# Nanobody mutations against a WYL domain-containing protein

The target was a WYL domain-containing protein from Pseudomonadota.

Target sequence: MTAQLPCGAQDLLEAAIVQKRRLNLVCLNQADQQINYQHILPLDVFSREGVEWLSFMYADDHGGIRRVDINTAKILSFQAVDNRQPILQYQCS

Starting nanobody sequence: QVQLVESGGGLVQPGRSLRLSCAASGYTIILARLAWYRQAPGKQRELVASIDFDGDTKYADSVKGRFTISRDNGKNTVYLQMNSLKPEDTAVYYCNVDDGLYWGQGTQVTVSS

Co-folded model of the target and the binder:
Amino acid sequence: MTAQLPCGAQDLLEAAIVQKRRLNLVCLNQADQQINYQHILPLDVFSREGVEWLSFMYADDHGGIRRVDINTAKILSFQAVDNRQPILQYQCS
Amino acid sequence: QVQLVESGGGLVQPGRSLRLSCAASGYTIILARLAWYRQAPGKQRELVASIDFDGDTKYADSVKGRFTISRDNGKNTVYLQMNSLKPEDTAVYYCNVDDGLYWGQGTQVTVSS
């Protein structure tokens, strides 16, 4: 069974990628623990073997770059960190 | 706490050059979009130059060919090289991170004969 974000939410991620907007992202890890990623740079949304993934980068506390792929079904919320219009945000209900 | 500290401003004659620096602390700039804005008395703040994390740059038409934005991620710093300065470049210059997320306090640049 493939789980995906609602179409409107996927469009928001794709818009953030095209616009190079930084996001605050809240998701669940494999143990269903909430993980907060601050100021991430979304890179791509892609499907592989029926699963939709978000690829993103963030700067760790030591100035290094980390790259992460997450199953978009595990995303709880995201919002752009900037004040540009249009406002870009999503919350899972 | 995030701080952006601009430096390098001053009073110069037309045709001279200045190099502005903006050092960030409390925030790692390696993935940020960085920008310089300026505001002259009685005018709205305007974008001068921006540089994205991948090195892509944009410039206001009034400064193209004269100003160069650059970044040094290792020093957590963004620069503005300002050549061929004109009186109309007189303004307070502000460092900006991520499209208005963080702002510096500004550094005065005055170009007068």

All structures and binding changes described here were predicted by a computational model, not measured.

## 1. R33K/D56N/L101I

R33K/D56N/L101I made for a far worse predicted binder than the starting design, which remained the template (the best design so far). Binder Arg33 had sat near the like-charged target Arg84, Asp56 had grazed target Lys20, and Leu101 had rested on target Val81. The candidate could not be placed reliably, leaving the cause unclear.

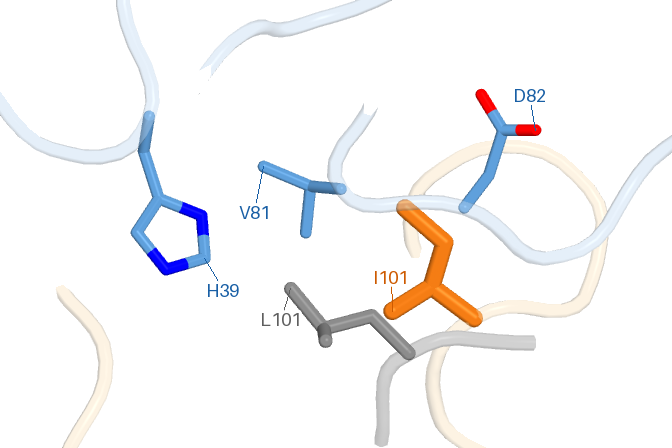
L101I beside target His39, Val81 and Asp82, with the old side chain gray, the new one orange and target residues blue. The close-ups each come from a single predicted structure, whose polar contacts are dashed; some don't hold up in repeat predictions, and the text doesn't count them.

## 2. F53M

In silico, F53M left affinity about the same, and it was not kept. In CDR2, Met53 preserved the phenylalanine's packing against target Leu41 and added target Met57. Binder Asp52 gained a salt bridge to target Lys20, while binder Tyr27 lost its hydrogen bond to target His39. The aromatic ring at position 53 appeared dispensable.

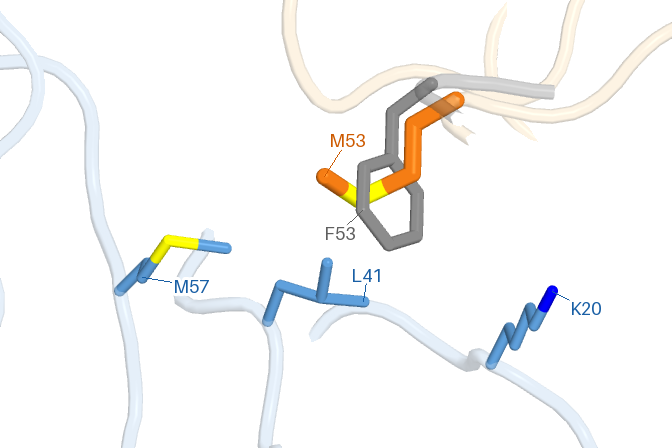
F53M with target Lys20, Leu41 and Met57.

## 3. A32D/F53L/D99Q

With A32D/F53L/D99Q applied, predicted binding fell sharply, and no dependable pose emerged. The mutations put an acid where binder Ala32 had grazed target Arg22, shrank the side chain against target Leu41, and removed the charge pairing binder Asp99 with target Arg84. Their effects could not be separated.

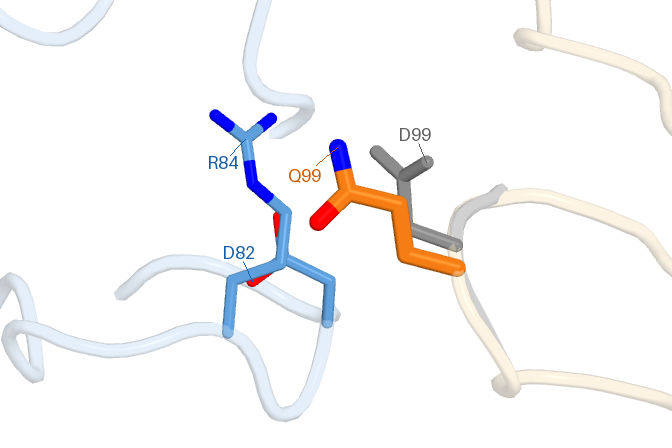
D99Q, overlaid on the template's pose, with target Asp82 and Arg84.

## 4. A32L

The A32L candidate was predicted to bind more tightly and became the template. In CDR1, Leu32 lightly touched target His39 as well as target Arg22, while binder Tyr27 lost its hydrogen bond to that histidine. These small changes did not clearly explain the gain.

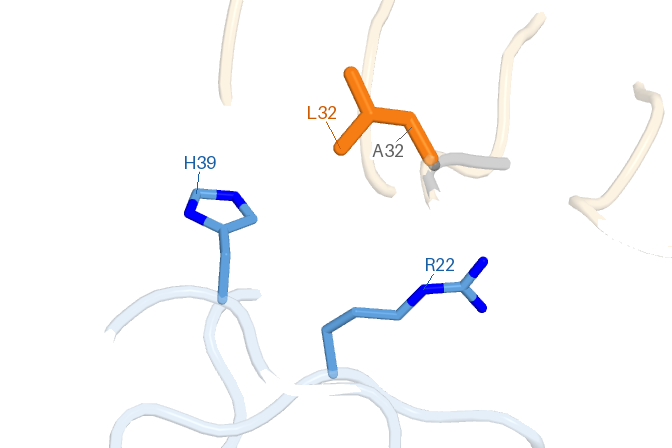
A32L with target Arg22 and His39.

## 5. Y27M/T28I/D98T

When modeled, Y27M/T28I/D98T appeared to enhance binding, and all three mutations were carried forward. In CDR1, Ile28 lay against target Asp61 and Gly63, where threonine had made only light contacts, and Met27 skimmed target His39. In CDR3, Thr98 gave up the aspartate's hydrogen bond to that histidine. Binder Phe53 also reached target Met57. The added packing may have helped, though no mutation was tested alone.

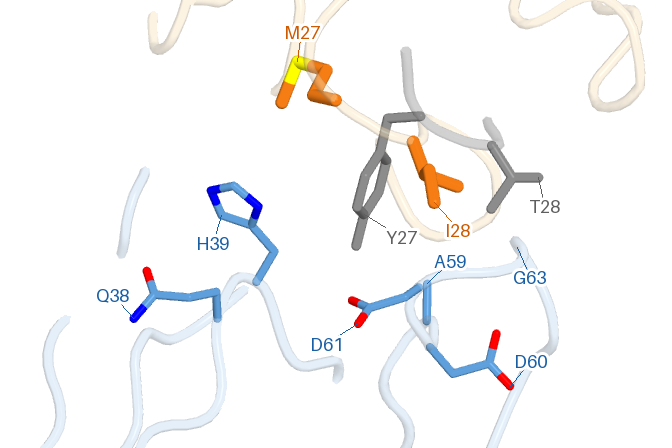
T28I and Y27M with target His39, Ala59, Asp61 and Gly63.

## 6. R33Q/D99W/G100N

Predictions flagged R33Q/D99W/G100N as probably looser than the template. Binder Gln33 removed a positive charge near target Arg22 and Arg84. However, binder Trp99, although lying against target Asp82 and Arg84, lost the salt bridge to the latter, and binder positions 99 and 100 both lost hydrogen bonds to target Asn83. Those losses plausibly outweighed any relief from repulsion.

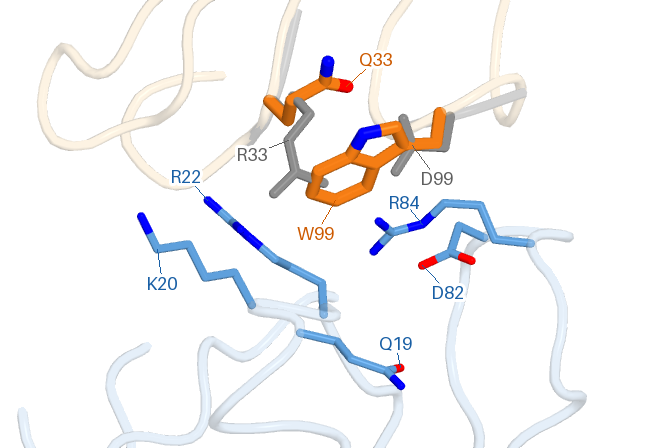
D99W and R33Q with target Arg22, Asp82 and Arg84.

## 7. L31W/R33D/D99Y

L31W/R33D/D99Y gave a much poorer predicted binder, with no trustworthy pose. Binder Leu31 had nestled against target Met57, Tyr58 and Ile65, where tryptophan may have been too bulky. The charge reversal at binder position 33 and the loss of the acid at 99 could also have contributed.

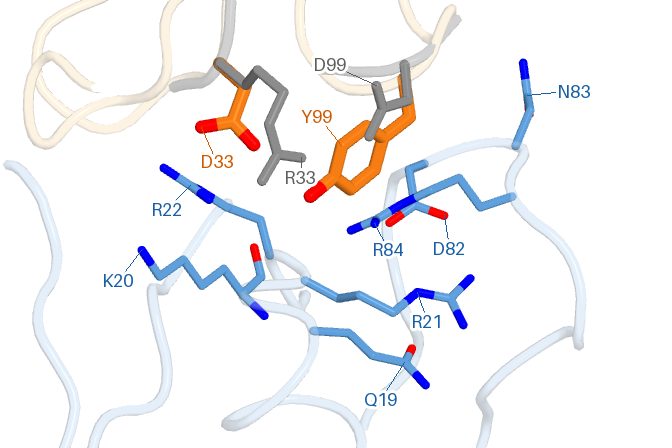
D99Y and R33D, overlaid on the template's pose, with target Arg22, Asp82, Asn83 and Arg84.

## 8. R33E/F53W/T98Y

R33E/F53W/T98Y greatly lowered computed affinity. Binder Trp53 extended its packing to target Ile65, and binder Tyr98 formed hydrogen bonds to target Asp82 and the backbone of target Arg22. Binder Gly100 lost its bond to target Asn83, but the contacts otherwise looked favorable and did not account for so large a drop.

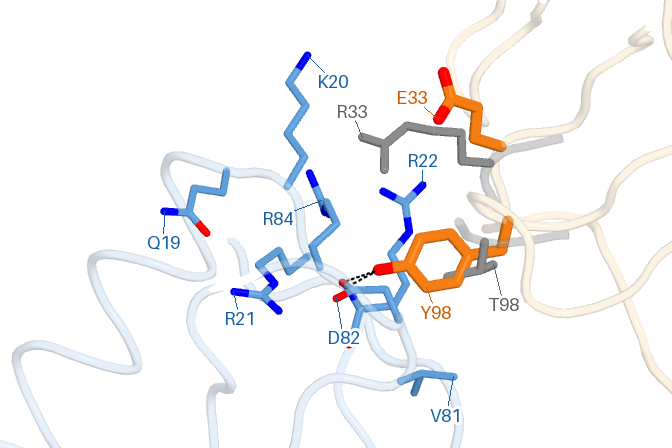
T98Y and R33E with target Arg22, Val81, Asp82 and Arg84.

## 9. I28N/L32A/F53N

Applying I28N/L32A/F53N raised predicted binding greatly, and this candidate became the template. Binder Asn53 traded packing against target Leu41 and Met57 for a hydrogen bond to target Arg22. Binder Asn28 and Ala32 made only light contacts, while target His39 gained packing from binder Met27 and a hydrogen bond from binder Thr98. Restoring alanine may have made room around that histidine, but the gain belonged to the three mutations together.

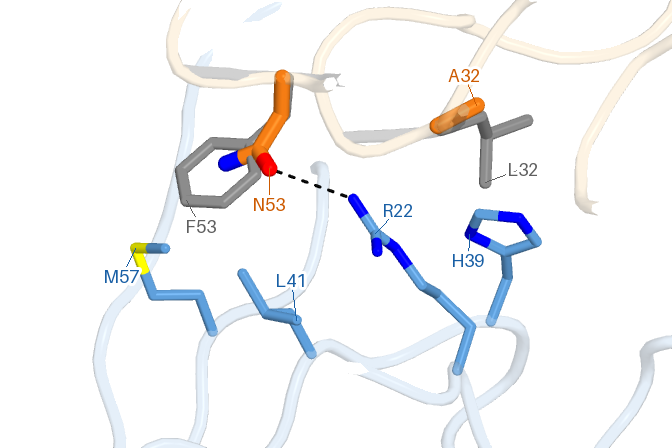
F53N and L32A with target Arg22, His39, Leu41 and Met57.

## 10. L31D

The L31D candidate was expected to bind far more loosely than the template and could not be positioned with confidence. Binder Leu31 had contacted target Met57, Tyr58 and Ile65. A carboxylate is costly to bury against such a nonpolar patch, so this single mutation suggested that the leucine was a hydrophobic anchor.

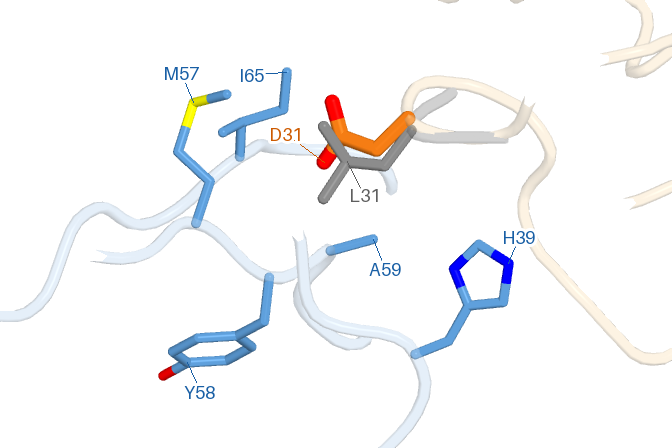
L31D, overlaid on the template's pose, with target Met57, Tyr58 and Ile65.

## 11. D99Y

In the model, D99Y appeared to impair binding. Binder Tyr99 kept the packing against target Asp82 and Arg84 and the backbone bond to target Asn83. The salt bridge to target Arg84 disappeared, as did binder Gly100's bond to target Asn83. Aspartate thus seemed worth keeping despite the like charge of target Asp82 nearby.

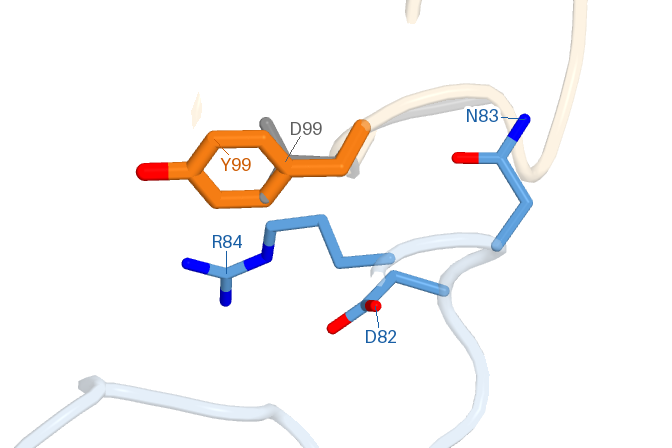
D99Y with target Asp82, Asn83 and Arg84.

## 12. L31T/D52S/L101D

L31T/D52S/L101D was predicted to be far looser than the template, and its pose was uncertain. It shortened the binder's anchor at 31, removed the acid paired with target Arg22, and replaced the leucine against target Val81 with a charged residue. Any of these could have hurt.

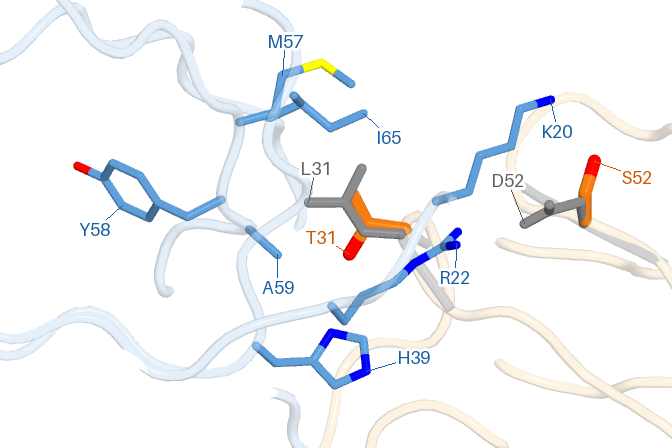
L31T and D52S, overlaid on the template's pose, with target Arg22, Met57, Tyr58 and Ile65.

## 13. M27Y/D99T/L101R

M27Y/D99T/L101R made for a far worse modeled binder, and the pose moved. Binder Thr99 left the target's Asp82–Arg84 loop for target His39, Arg101 lost the leucine's contact with target Val81, and Tyr27 settled against target Asp61, His62 and Gly63. New hydrogen bonds in that region apparently did not compensate for the lost CDR3 contacts.

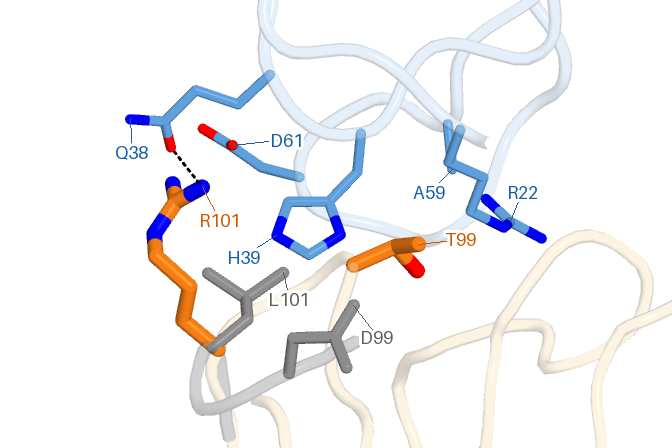
D99T and L101R, with the template overlaid on the new pose, beside target Arg22, His39 and Asp61.

## 14. R33Y/G100R/L101N

In silico, R33Y/G100R/L101N cut affinity steeply and yielded no reliable complex. Binder Gly100 had made a backbone hydrogen bond to target Asn83, in a conformation arginine might not tolerate, and binder Asn101 was probably a poor partner for the nonpolar target Val81. Neither effect could be separated from the change at position 33.

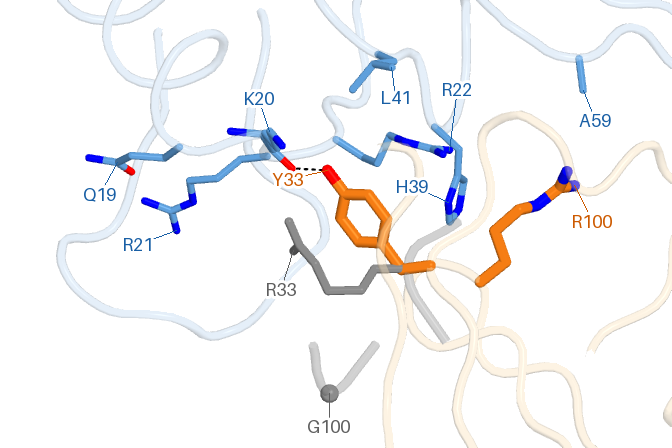
R33Y and G100R with target Lys20, Arg22, His39 and Leu41.

## 15. A32M

With A32M, predicted binding went far down. Binder Met32 pressed against target Arg22 and His39, which alanine had only grazed, but the hydrogen bonds from binder Thr98 to target His39 and binder Gly100 to target Asn83 vanished. Leucine had helped here in an earlier template, so the tolerance for bulk probably depended on side-chain shape or neighboring residues.

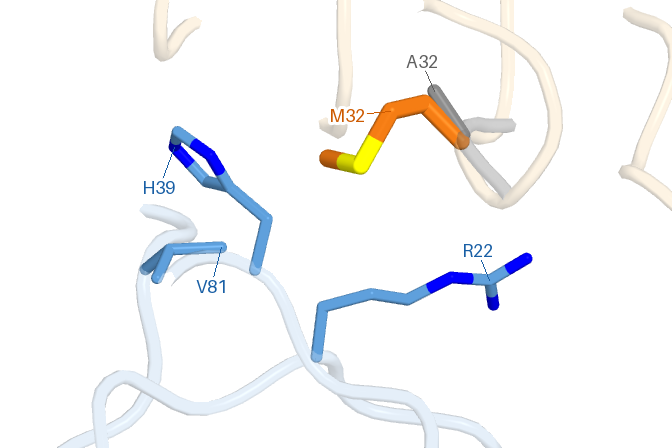
A32M with target Arg22, His39 and Val81.

## 16. N28G/D52A/L101Y

The N28G/D52A/L101Y candidate was computed to bind much more weakly than the template. In a shifted pose, binder Gly28 made a backbone bond with target Ala59, and binder Tyr101 hydrogen-bonded to target Gln79 while staying on target Val81. Losing binder Asp52's salt bridge to target Arg22 and binder Leu31's contact with target Ile65 may have mattered more.

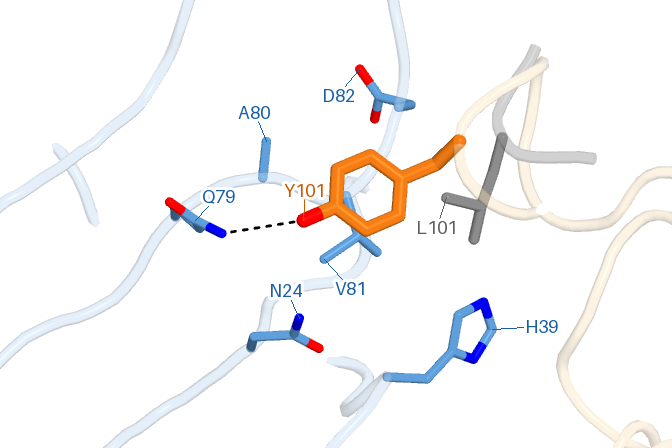
L101Y with target Gln79, Val81 and Asp82.

## 17. D52A/T98Q/L101Y

As modeled, D52A/T98Q/L101Y appeared to impair binding severely, with no convincing placement on the target. It removed the acid facing target Arg22 and enlarged the side chains facing target His39 and Val81. The result was consistent with a role for binder Asp52 but did not isolate it.

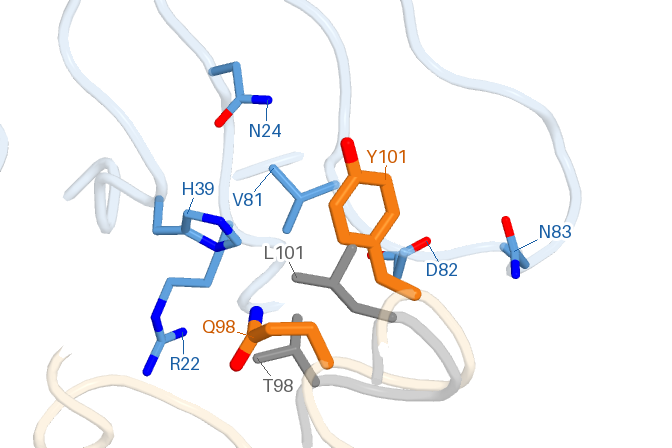
T98Q and L101Y with target Arg22, His39 and Val81.

## 18. L31S/D52Q/N53E

Predictions marked L31S/D52Q/N53E as probably far looser than the template, and the pose was unresolved. Serine removed most of the binder's nonpolar surface at position 31, while both CDR2 partners of target Arg22 were replaced. Supplying an acid at binder position 53 did not rescue the combination.

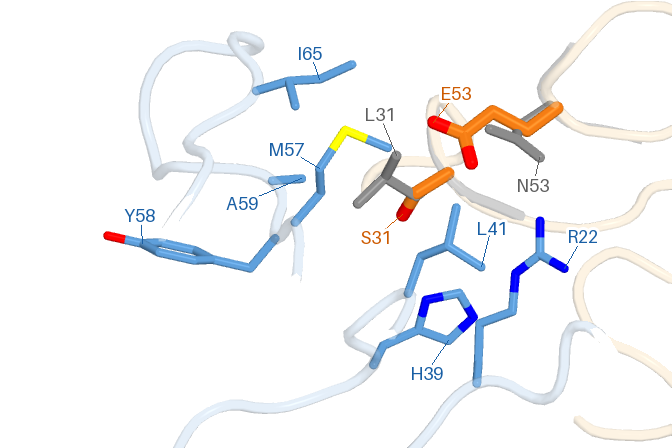
L31S and N53E, overlaid on the template's pose, with target Arg22, Met57, Tyr58 and Ile65.

## 19. I30V/R33S/G100D

I30V/R33S/G100D produced a far worse predicted binder that could not be reliably placed. Valine shortened the side chain that had met target Ile65, serine removed binder Arg33's charge, and aspartate replaced the glycine bonded to target Asn83. The cause remained unresolved.

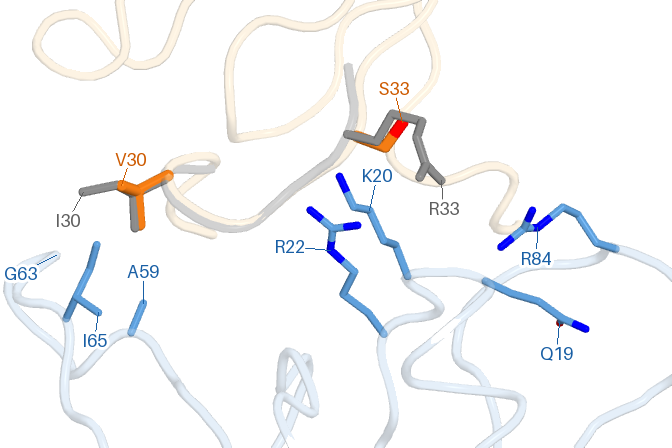
I30V and R33S with target Arg22, Ile65 and Arg84.

## Final design

Candidate 9 was the best overall and was predicted to bind far better than the start, with a confidently modeled interface. Its net mutations were Y27M/T28N/F53N/D98T.

Final sequence: QVQLVESGGGLVQPGRSLRLSCAASGMNIILARLAWYRQAPGKQRELVASIDNDGDTKYADSVKGRFTISRDNGKNTVYLQMNSLKPEDTAVYYCNVTDGLYWGQGTQVTVSS

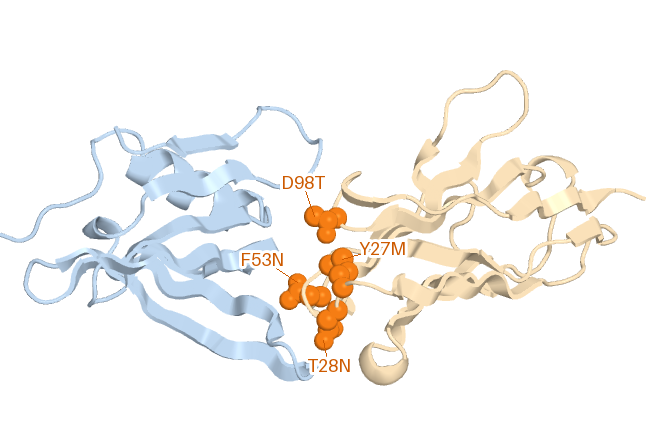
The final complex, with the target pale blue, the binder pale orange and side chains that differ from the start as orange spheres.

## What the target favored

The predictions favored a medium-sized hydrophobic residue, leucine, at binder position 31 against target Met57, Tyr58 and Ile65, and an aspartate at binder position 99 paired with target Arg84. Single mutations supported both.

Contacts and combined mutations suggested the rest. The target's basic loop suited acidic or polar partners: binder Asp52 and Asn53 for target Arg22, and binder Asp54 for target Lys20. Binder Thr98 and Gly100 supplied hydrogen bonds to target His39 and Asn83. Nonpolar binder Met27, Ile30 and Leu101 covered target His39, Ile65 and Val81, respectively.

The predictions disfavored an acid at binder position 31, losing the acid at 99, and methionine at 32 in the final template. Every candidate replacing binder Arg33, Asp52, Gly100 or Leu101 also fared worse, though always with other mutations present. Neither extra contacts from bulky side chains nor removal of an apparent charge repulsion was enough to ensure better predicted binding.